Mutating a minibinder against a bacterial nucleotidyltransferase domain protein

The surface covered by this binder was built from helices and loops of a bacterial polymerase beta nucleotidyltransferase domain-containing protein. It included a basic patch of lysine and arginine, a nonpolar patch around a proline, and several aromatic side chains. The binder was a 65-residue miniprotein with four helices.

Target sequence: MVNQVNSKHFELAKKITGKFKNLQMVEAIGLGGSLSTDSTDRFSDIDLYIYTNETIPIETRHKIIKNLGYSRKEINLQFWDTGDQWFDAETGIEVDVIYWDKPWIENMIERVVVNHLASVGYSTSFWHTVLNTKILFDRDNWLGFLKEKCEMPFPENLKKAIIAKNHPILRNVIPAYYFQIKKAIDRNDLISINHRVAALLASYFDVLFAINHLTNPGEKKVLKLALENCSKIPNGFKNQVVRILQSTGFADETLLTKLDFLIDGLDNLLRNEGIDPDNTLSLNN

Starting binder sequence: MSEDDKELQRLVEAYVNVDLDIFQAQRLIMYKFSPEMKEKLKSFMKENGIDFNGLMIELYFFFKE

Structure prediction before any mutation:
């Protein structure tokens, strides 16, 4: 049964869609995040993806958002992705809009689904977003076709590529995050510890989701989603992640021991899957 | 290698060795590199779906051959 919180957020998403779909450069609009999975609560934001043929001018976006009504806003969130954020004046719901160039997202999907190319962390997150999108507007059925392309089984060669790219950089190569963290600890550099631990976990989860033949949902709620959806997990995995995160506030060598437990658990999982953790570089032959 | 390429290689090695934190490294890219190089790095990250740490890993191996 759809609760009233889901209905309120969904009605706002449809209202916003109604304003943006009239722009000729807008090809499609999809709903992501907790609303796409029906797990919305009263603190959830709306995550909208607007797929465009051309950049929507900032002044045009501002006029639309002003007409919709806001209590707080930030337009043109930059540097990596173009986006807008505001709080809807009537409902108080936080709205995040992300603008994706149509050829760019087509390439990001083809990169993983067809060409089996891994990234350093988050290899399948764009695939995950498109696969799980709820289509609100689709001018020429383009997003529908892209979503159908995403409904392919998880390729075995992609799994191997993700493991080959992301496992060695945990602890097995010179630039590995483990050794960067060790250097940051030696220098009592808490911020560098924090950033490198986040990067290590991103690659760790990329491997874990690939082992499970699941797309990586991205950083948002990743521990929760791994526990809910991955049937193949290392023993003690949850507590090991929590203890590592608790330790990032201290330049303490016991963090390295905690990382060893976490990575050893992943290595054991890899062995159970017939993959030699001492030679994962060779998987991407 | 161009002068920008040599500076980039030095920055990557410094970052991986934690001689720089992320804010220092990003600031150096902002102020030391040509607009052309900055745009190339931004485009590479976008095309490969990686963040700054991912960029540093990719560049480390790129410069090692």
């Amino acid at each position: 049964m759809v609760n009233q919180v889901n209905s309120k957020h969904f009605e706002l998403a449809k209202k916003i869609t109604g304003k943006f779909k009239n722009l000729q450069m807008v090809e499609a609009i999809g709903l992501g995040g907790s609303l796409s999975t029906d797990s919305t609560d009263r603190f959830s934001d709306i995550d909208l993806y607007i797929y465009t043929n051309e950049t929507i001018p900032i002044e045009t976006r501002h006029k639309i958002i002003k007409n919709l009504g806001y209590s707080r806003k930030e337009i043109n969130l930059q540097f990596w992705d173009t986006g807008d954020q505001w709080f809807d004046a009537e409902t108080g719901i936080e709205v995040d809009v992300i603008y994706w160039d149509k050829p760019w997202i087509e390439n990001m999907i083809e990169r993983v689904v067809v060409n089996h190319l891994a990234s350093v962390g988050y290899s399948t997150s764009f695939w995950h977003t498109v696969l799980n999108t709820k289509i609100l507007f689709d001018r020429d059925n383009w997003l529908g076709f892209l979503k159908e392309k995403c409904e392919m089984p998880f390729p075995e060669n992609l799994k191997k590529a993700i493991i080959a790219k992301n496992h060695p950089i945990l602890r097995n190569v010179i630039p590995a995050y483990y050794f960067q963290i060790k250097k940051a600890i030696d220098r009592n550099d808490l911020i560098s510890i924090n950033h490198r631990v986040a990067a290590l976990l991103a690659s760790y989860f990329d491997v874990l989701f690939a082992i499970n033949h699941l797309t990586n949902p991205g950083e948002k709620k990743v521990l929760k989603l791994a526990l809910e959806n991955c049937s193949k997990i290392p023993n003690g995995f949850k507590n090991q992640v929590v203890r590592i995160l608790q330790s990032t506030g201290f330049a303490d060598e016991t963090l390295l021991t905690k990382l060893d437990f976490l990575i050893d658990g992943l290595d054991n999982l890899l062995r159970n899957e017939g993959i030699d953790p001492d030679n994962t570089l060779s998987l991407n032959n | 290698m161009s002068e920008d390429d040599k500076e980039l290689q030095r920055l990557v090695e410094a970052y991986v060795n934690v001689d720089l934190d992320i804010f220092q490294a990003q600031r150096l890219i902002m102020y030391k590199f040509s607009p052309e190089m900055k745009e190339k790095l931004k485009s590479f990250m976008k095309e490969n779906g990686i963040d700054f740490n991912g960029l540093m890993i990719e560049l480390y191996f790129f410069f090692k051959e």

Every structure and outcome here reflects how a computational model saw the interface, and none was measured at the bench. Each mutant was made from, and compared with, the best design so far, called the reference. Initially that was the starting binder.

The first mutant was Tyr15Phe + Tyr60Leu + Phe61Trp. In the binder's first helix, Tyr15 lay against target Arg196 and hydrogen-bonded to it. In the fourth, Tyr60 touched target Pro175, and Phe61 touched target Val173 and Pro175. Predicted binding was far weaker. Phe15 kept the packing and backbone hydrogen bond but lost the side-chain bond, as expected without a hydroxyl. Leu60 still reached Pro175, whereas Trp61 held only Val173. Elsewhere, binder Phe23, Ile50 and Ile57 lost touch with target His195, Val120 and Pro175, respectively, suggesting that the whole binder sat less snugly.

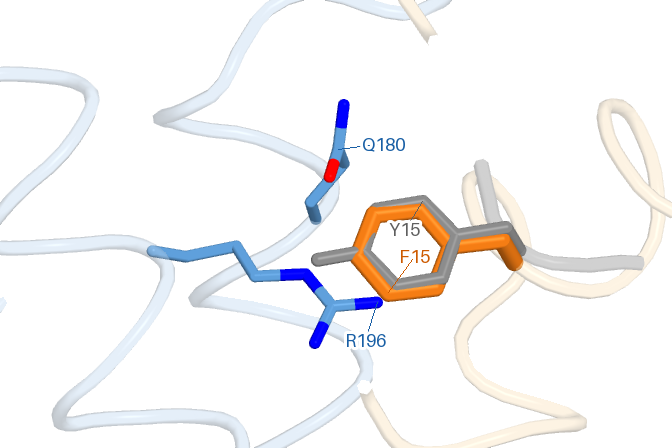
Tyr15Phe is shown beside target Gln180 and Arg196, with the old side chain gray, the new one orange and target residues blue. Each close-up shows one of several predicted models, with close polar atoms joined by dashes; the text follows the consensus of the predictions, so the two can differ.

Asp19Asn + Ile22Leu + Ile57Leu altered a loop aspartate salt-bridged to target Arg187, a second-helix isoleucine against target His195, and a fourth-helix isoleucine nestled among target Val120, Ile169, Pro175 and Tyr177. This was a much poorer predicted binder. It could not be placed reliably on the target, so there were no new contacts to read. Leucine branches differently from isoleucine and may have fitted the nonpolar patch less well.

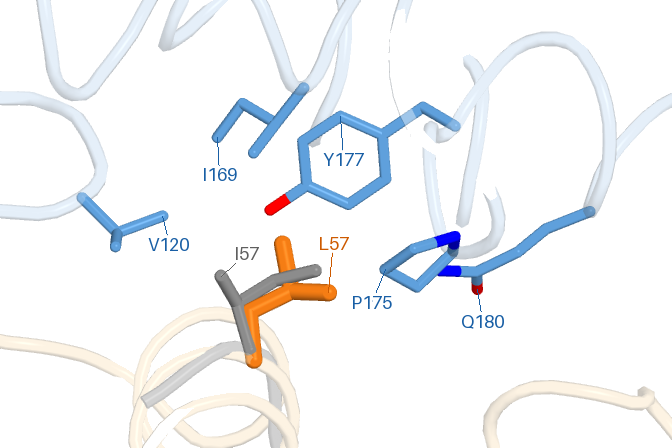
Ile57Leu is shown among target Val120, Ile169, Pro175 and Tyr177.

In Asp21Glu + Lys42Glu + Glu58Lys, the original loop aspartate had only grazed target Ser192 and Arg196. Lys42, in the third helix, had rested on target Phe79, while Glu58 had touched target Val120 and paired with target Lys165. The modelled interface deteriorated sharply, leaving no dependable binding geometry. Repulsion between the new Lys58 and Lys165 was one plausible cause.

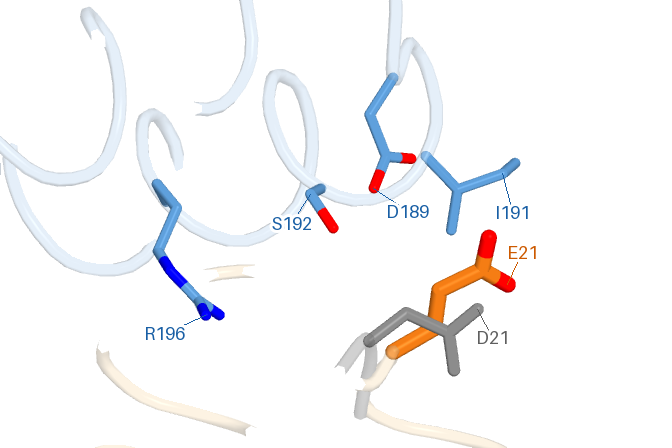
Asp21Glu is shown near target Asp189, Ser192 and Arg196.

Next came Leu20Ile + Asn48His + Tyr60His. Leu20, in the loop, had brushed target Arg196, and Tyr60 had covered target Pro175. Asn48, in the third helix, had hydrogen-bonded to target Arg111 and made a backbone bond with target Ser119. By the score the mutant was far inferior, and its position was uncertain. A more polar ring at position 60 might have suited the proline poorly.

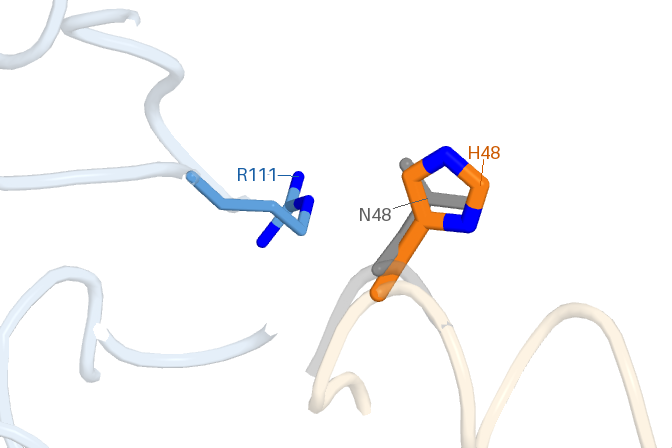
Asn48His is shown with target Arg111.

Asp19Arg + Lys42Trp + Phe61Met replaced the binder's partners for target Arg187, for Phe79, and for Val173 and Pro175, in that order. The combination was predicted to weaken binding greatly, and no trustworthy arrangement emerged. Arg19 would have brought positive charge to an already basic patch, a likely liability.

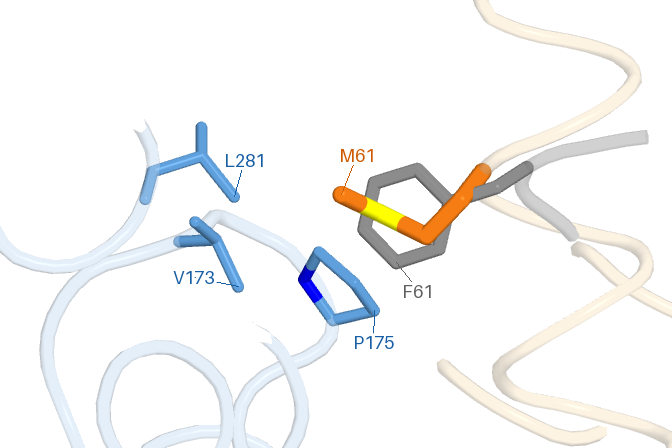
Phe61Met is shown beside target Val173, Pro175 and Leu281.

Tyr15Lys + Gln26Asn + Lys42Arg changed the tyrosine on target Arg196, a second-helix glutamine with no lasting target contact, and the lysine on target Phe79. Predicted binding was again much weaker, with the docking unresolved. The likeliest suspect was Lys15, which traded a ring able to lie against arginine for a like charge.

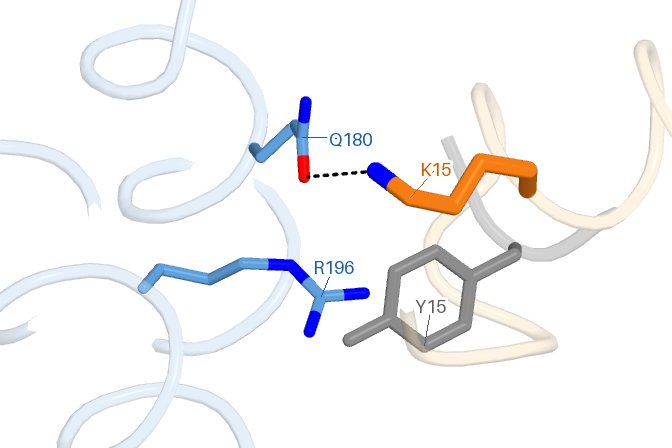
Tyr15Lys is shown with target Gln180 and Arg196.

With Leu20Gln + Phe23Gln + Asn48Tyr, the mutations fell on the leucine skimming target Arg196, the second-helix phenylalanine against target His195, and the asparagine bonded to target Arg111 and Ser119. The result was a far poorer predicted binder that could not be positioned with confidence. Making two hydrophobic residues polar may have cost packing, either on the target or within the binder.

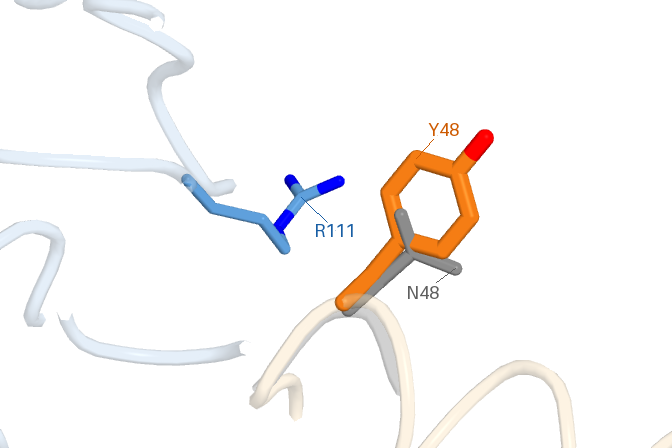
Asn48Tyr is shown beside target Arg111.

Asp21Gln + Gly54His + Ile57Val involved the aspartate near target Ser192 and Arg196, a fourth-helix glycine just touching target Val120 and Tyr177, and the isoleucine in the nonpolar patch. The modelled interface deteriorated badly and offered no reliable contacts. Histidine perhaps crowded a close approach of the helix, while the shorter valine may have underfilled the patch.

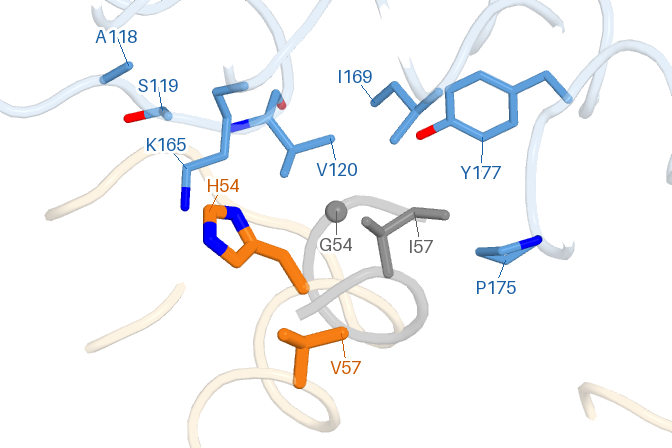
Ile57Val and Gly54His are overlaid on the reference pose near target Val120, Ile169, Pro175 and Tyr177.

Tyr15Arg + Asn48Asp + Tyr60Val revisited the residues that met target Arg196, Arg111 and Ser119, and Pro175. It proved greatly inferior by the score, without a credible placement. Both tyrosine rings were gone and Arg15 would have faced another arginine, so lost packing and repulsion could each have contributed.

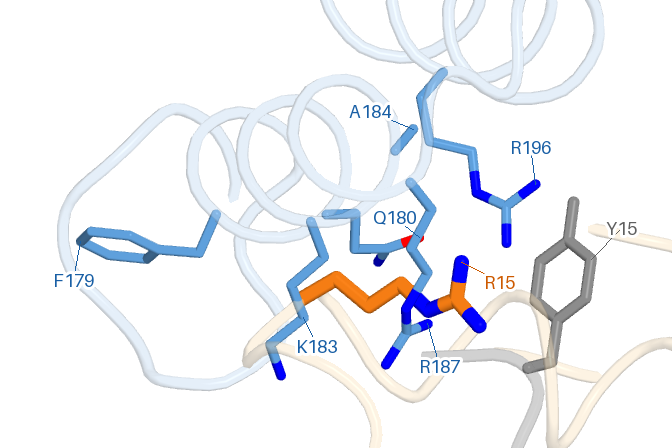
Tyr15Arg is overlaid on the reference pose near target Gln180, Lys183, Arg187 and Arg196.

In Tyr15Phe + Val18Leu + Phe23Pro, the aromatic partners of target Arg196 and His195 changed along with Val18. That loop valine had fitted against target Gln180, Lys183 and Ala184, with a backbone hydrogen bond to target Arg187. These mutations were predicted to weaken binding severely, and the complex was poorly defined. Proline, lacking a backbone NH, may have disturbed the second helix as well as removing the ring.

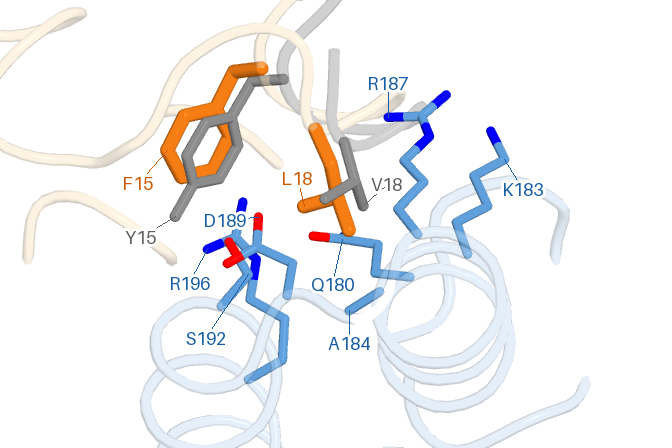
Val18Leu and Tyr15Phe are shown with target Gln180, Lys183, Ala184, Arg187 and Arg196.

Tyr15Asn + Asp19Asn + Ile57Phe exchanged the side chains engaging target Arg196, Arg187 and the nonpolar patch. Predicted binding was far weaker, and no orientation was convincing. Asparagine could hardly have matched the reach of tyrosine, and phenylalanine may have been too bulky at position 57.

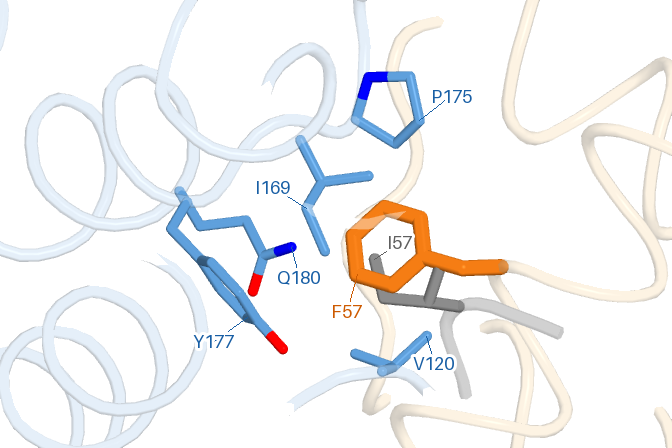
Ile57Phe is shown among target Val120, Ile169, Pro175 and Tyr177.

Val18Gly + Lys46Met + Ile57Met changed the valine beside target Ala184, the same isoleucine, and a third-helix lysine that lay on target Trp104 and made a backbone hydrogen bond with it. This mutant was a much poorer predicted binder, with its contacts undetermined. Glycine probably loosened the loop, and flexible methionine may not have reproduced the shape of isoleucine.

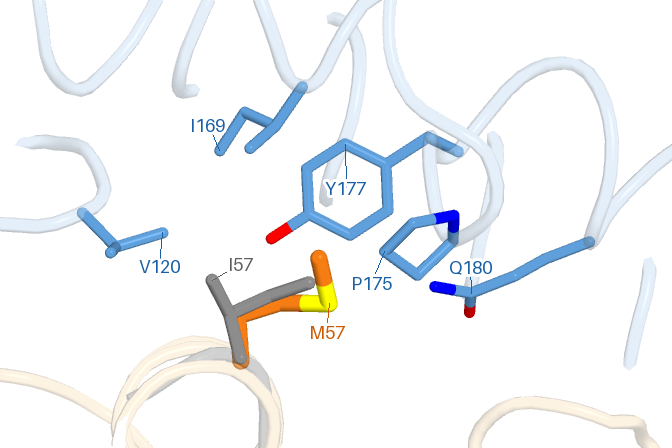
Ile57Met is shown with target Val120, Ile169, Pro175 and Tyr177.

Lys42Thr + Gly54Leu + Ile57Val altered the lysine on target Phe79 and the glycine and isoleucine facing target Val120 and Tyr177. The modelled interface deteriorated steeply, and the binder found no secure seat. As in the earlier mutant containing Gly54His + Ile57Val, adding bulk at 54 while trimming 57 may have spoiled the fit of the helix, though the effects could not be separated.

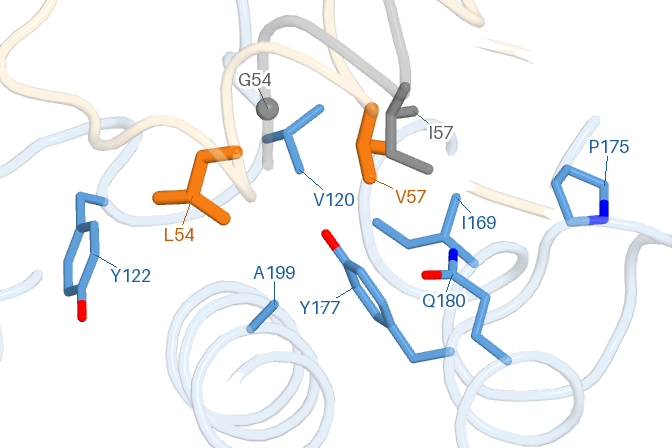
Ile57Val and Gly54Leu are shown near target Val120, Tyr122, Ile169, Pro175 and Tyr177.

Asp19Glu + Glu39Met + Asn48Gln changed the aspartate paired with target Arg187, a third-helix glutamate without a persistent target contact, and the asparagine bonded to target Arg111 and Ser119. Predicted binding was stronger, and this mutant became the reference. Glu19 now only grazed Arg187, Met39 had no regular partner on the target, and Gln48 kept the backbone bond with Ser119 but lost Arg111. These contacts did not explain the gain. Glutamine favors helices more than asparagine does, so a steadier fold was conceivable, but no single mutation could be credited.

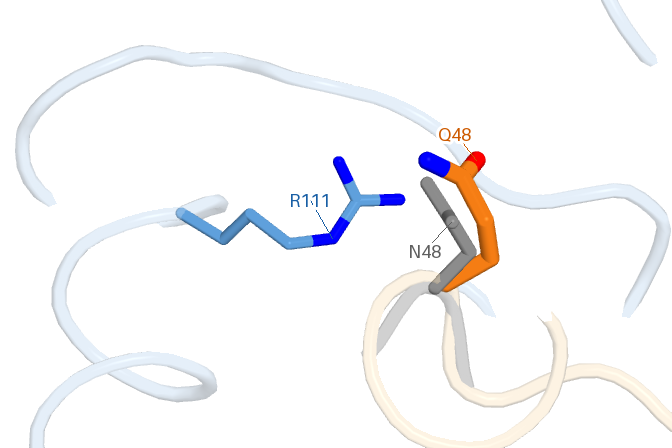
Asn48Gln is shown beside target Arg111.

On that background, Tyr15Arg + Leu20Met + Tyr60Trp replaced the tyrosine bonded to target Arg196, the leucine lightly touching the same arginine, and the tyrosine on target Pro175. It was far inferior to the new reference by the score, and its placement was unreliable. Positive charge at position 15 was again a plausible problem, although the larger ring at 60 could also have interfered.

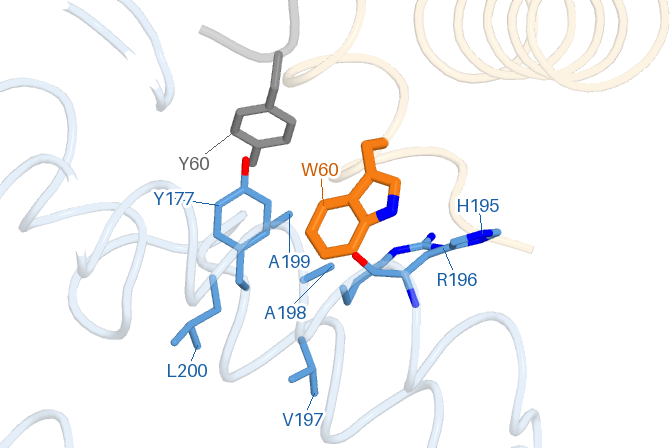
Tyr60Trp is overlaid on the reference pose, with target Tyr177, His195, Arg196 and Ala199 drawn.

Val16Leu + Gly54Tyr + Glu58Trp affected a first-helix valine on target Pro175, the glycine close to target Val120 and Tyr177, and the glutamate contacting target Val120 and Lys165. The set was predicted to weaken binding markedly and gave no well-defined complex. Two large rings a helical turn apart may have crowded the surface, and tryptophan could not have supplied the salt bridge.

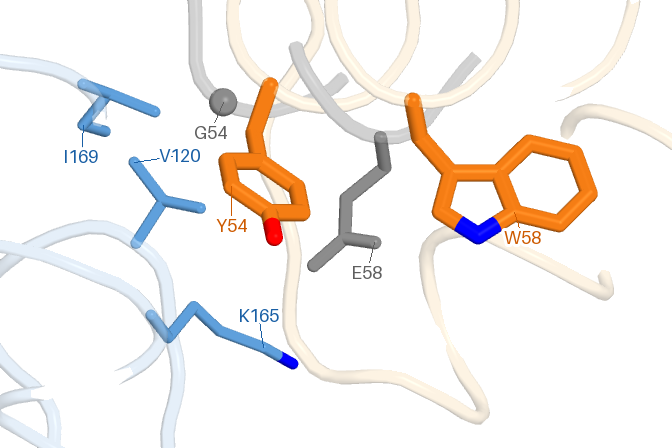
Gly54Tyr and Glu58Trp are shown with target Val120, Lys165 and Ile169.

In Val16Ile + Asn17Asp + Met45Lys, the valine had rested on target Pro175, and the neighboring asparagine had hydrogen-bonded to target Lys183 and made a backbone bond with target Arg187. Met45, in the third helix, had touched target Trp80 in the starting design but had no consistent contact in the reference. The modelled interface improved, and the mutant became the reference. Ile16 kept Pro175 and also reached target Gln180. Asp17 retained the backbone bond and formed salt bridges with Lys183 and Arg187, while Lys45 lay against Trp80. A carboxylate in the basic patch, slightly fuller packing and a lysine along an aromatic ring could all have helped, but none was tested alone.

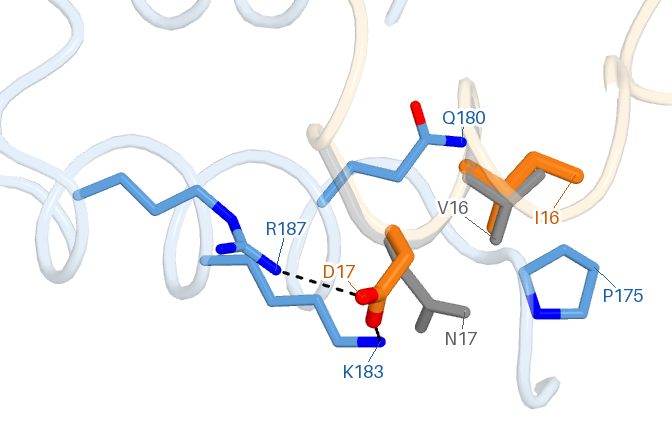
Val16Ile and Asn17Asp are shown with target Pro175, Gln180, Lys183 and Arg187.

That mutant was the best design overall and a far better predicted binder than the start. It carried Val16Ile + Asn17Asp + Asp19Glu + Glu39Met + Met45Lys + Asn48Gln.

Final binder sequence: MSEDDKELQRLVEAYIDVELDIFQAQRLIMYKFSPEMKMKLKSFKKEQGIDFNGLMIELYFFFKE

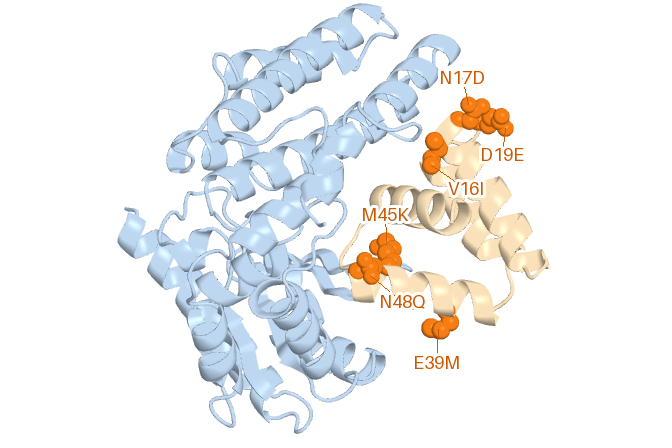
The final complex is shown with the target pale blue, the binder pale orange and the side chains that differ from the start as orange spheres.

Around the target's basic patch, the predictions favored a binder with tyrosine at 15 for Arg196, aspartate at 17 for Lys183 and Arg187, and branched hydrophobic residues at 16 and 18. At the nonpolar patch they favored isoleucine at 57, glycine at 54, aromatic rings at 60 and 61 over target Pro175, and glutamate at 58 for target Lys165. Binder Ile22 and Phe23 covered target His195, while lysines at 42, 45 and 46 lay against target Phe79, Trp80 and Trp104. Neither the salt bridge from position 19 nor the hydrogen bond from 48 to target Arg111 appeared essential.

Because mutations always came in threes, lessons about single positions remained inferences. With that caution, the predictions favored keeping Tyr15 and Ile57, and avoiding bulk at 54, proline in the second helix, and positive charge at 15, 19 or 58, where the binder faced the target's own arginines and lysines.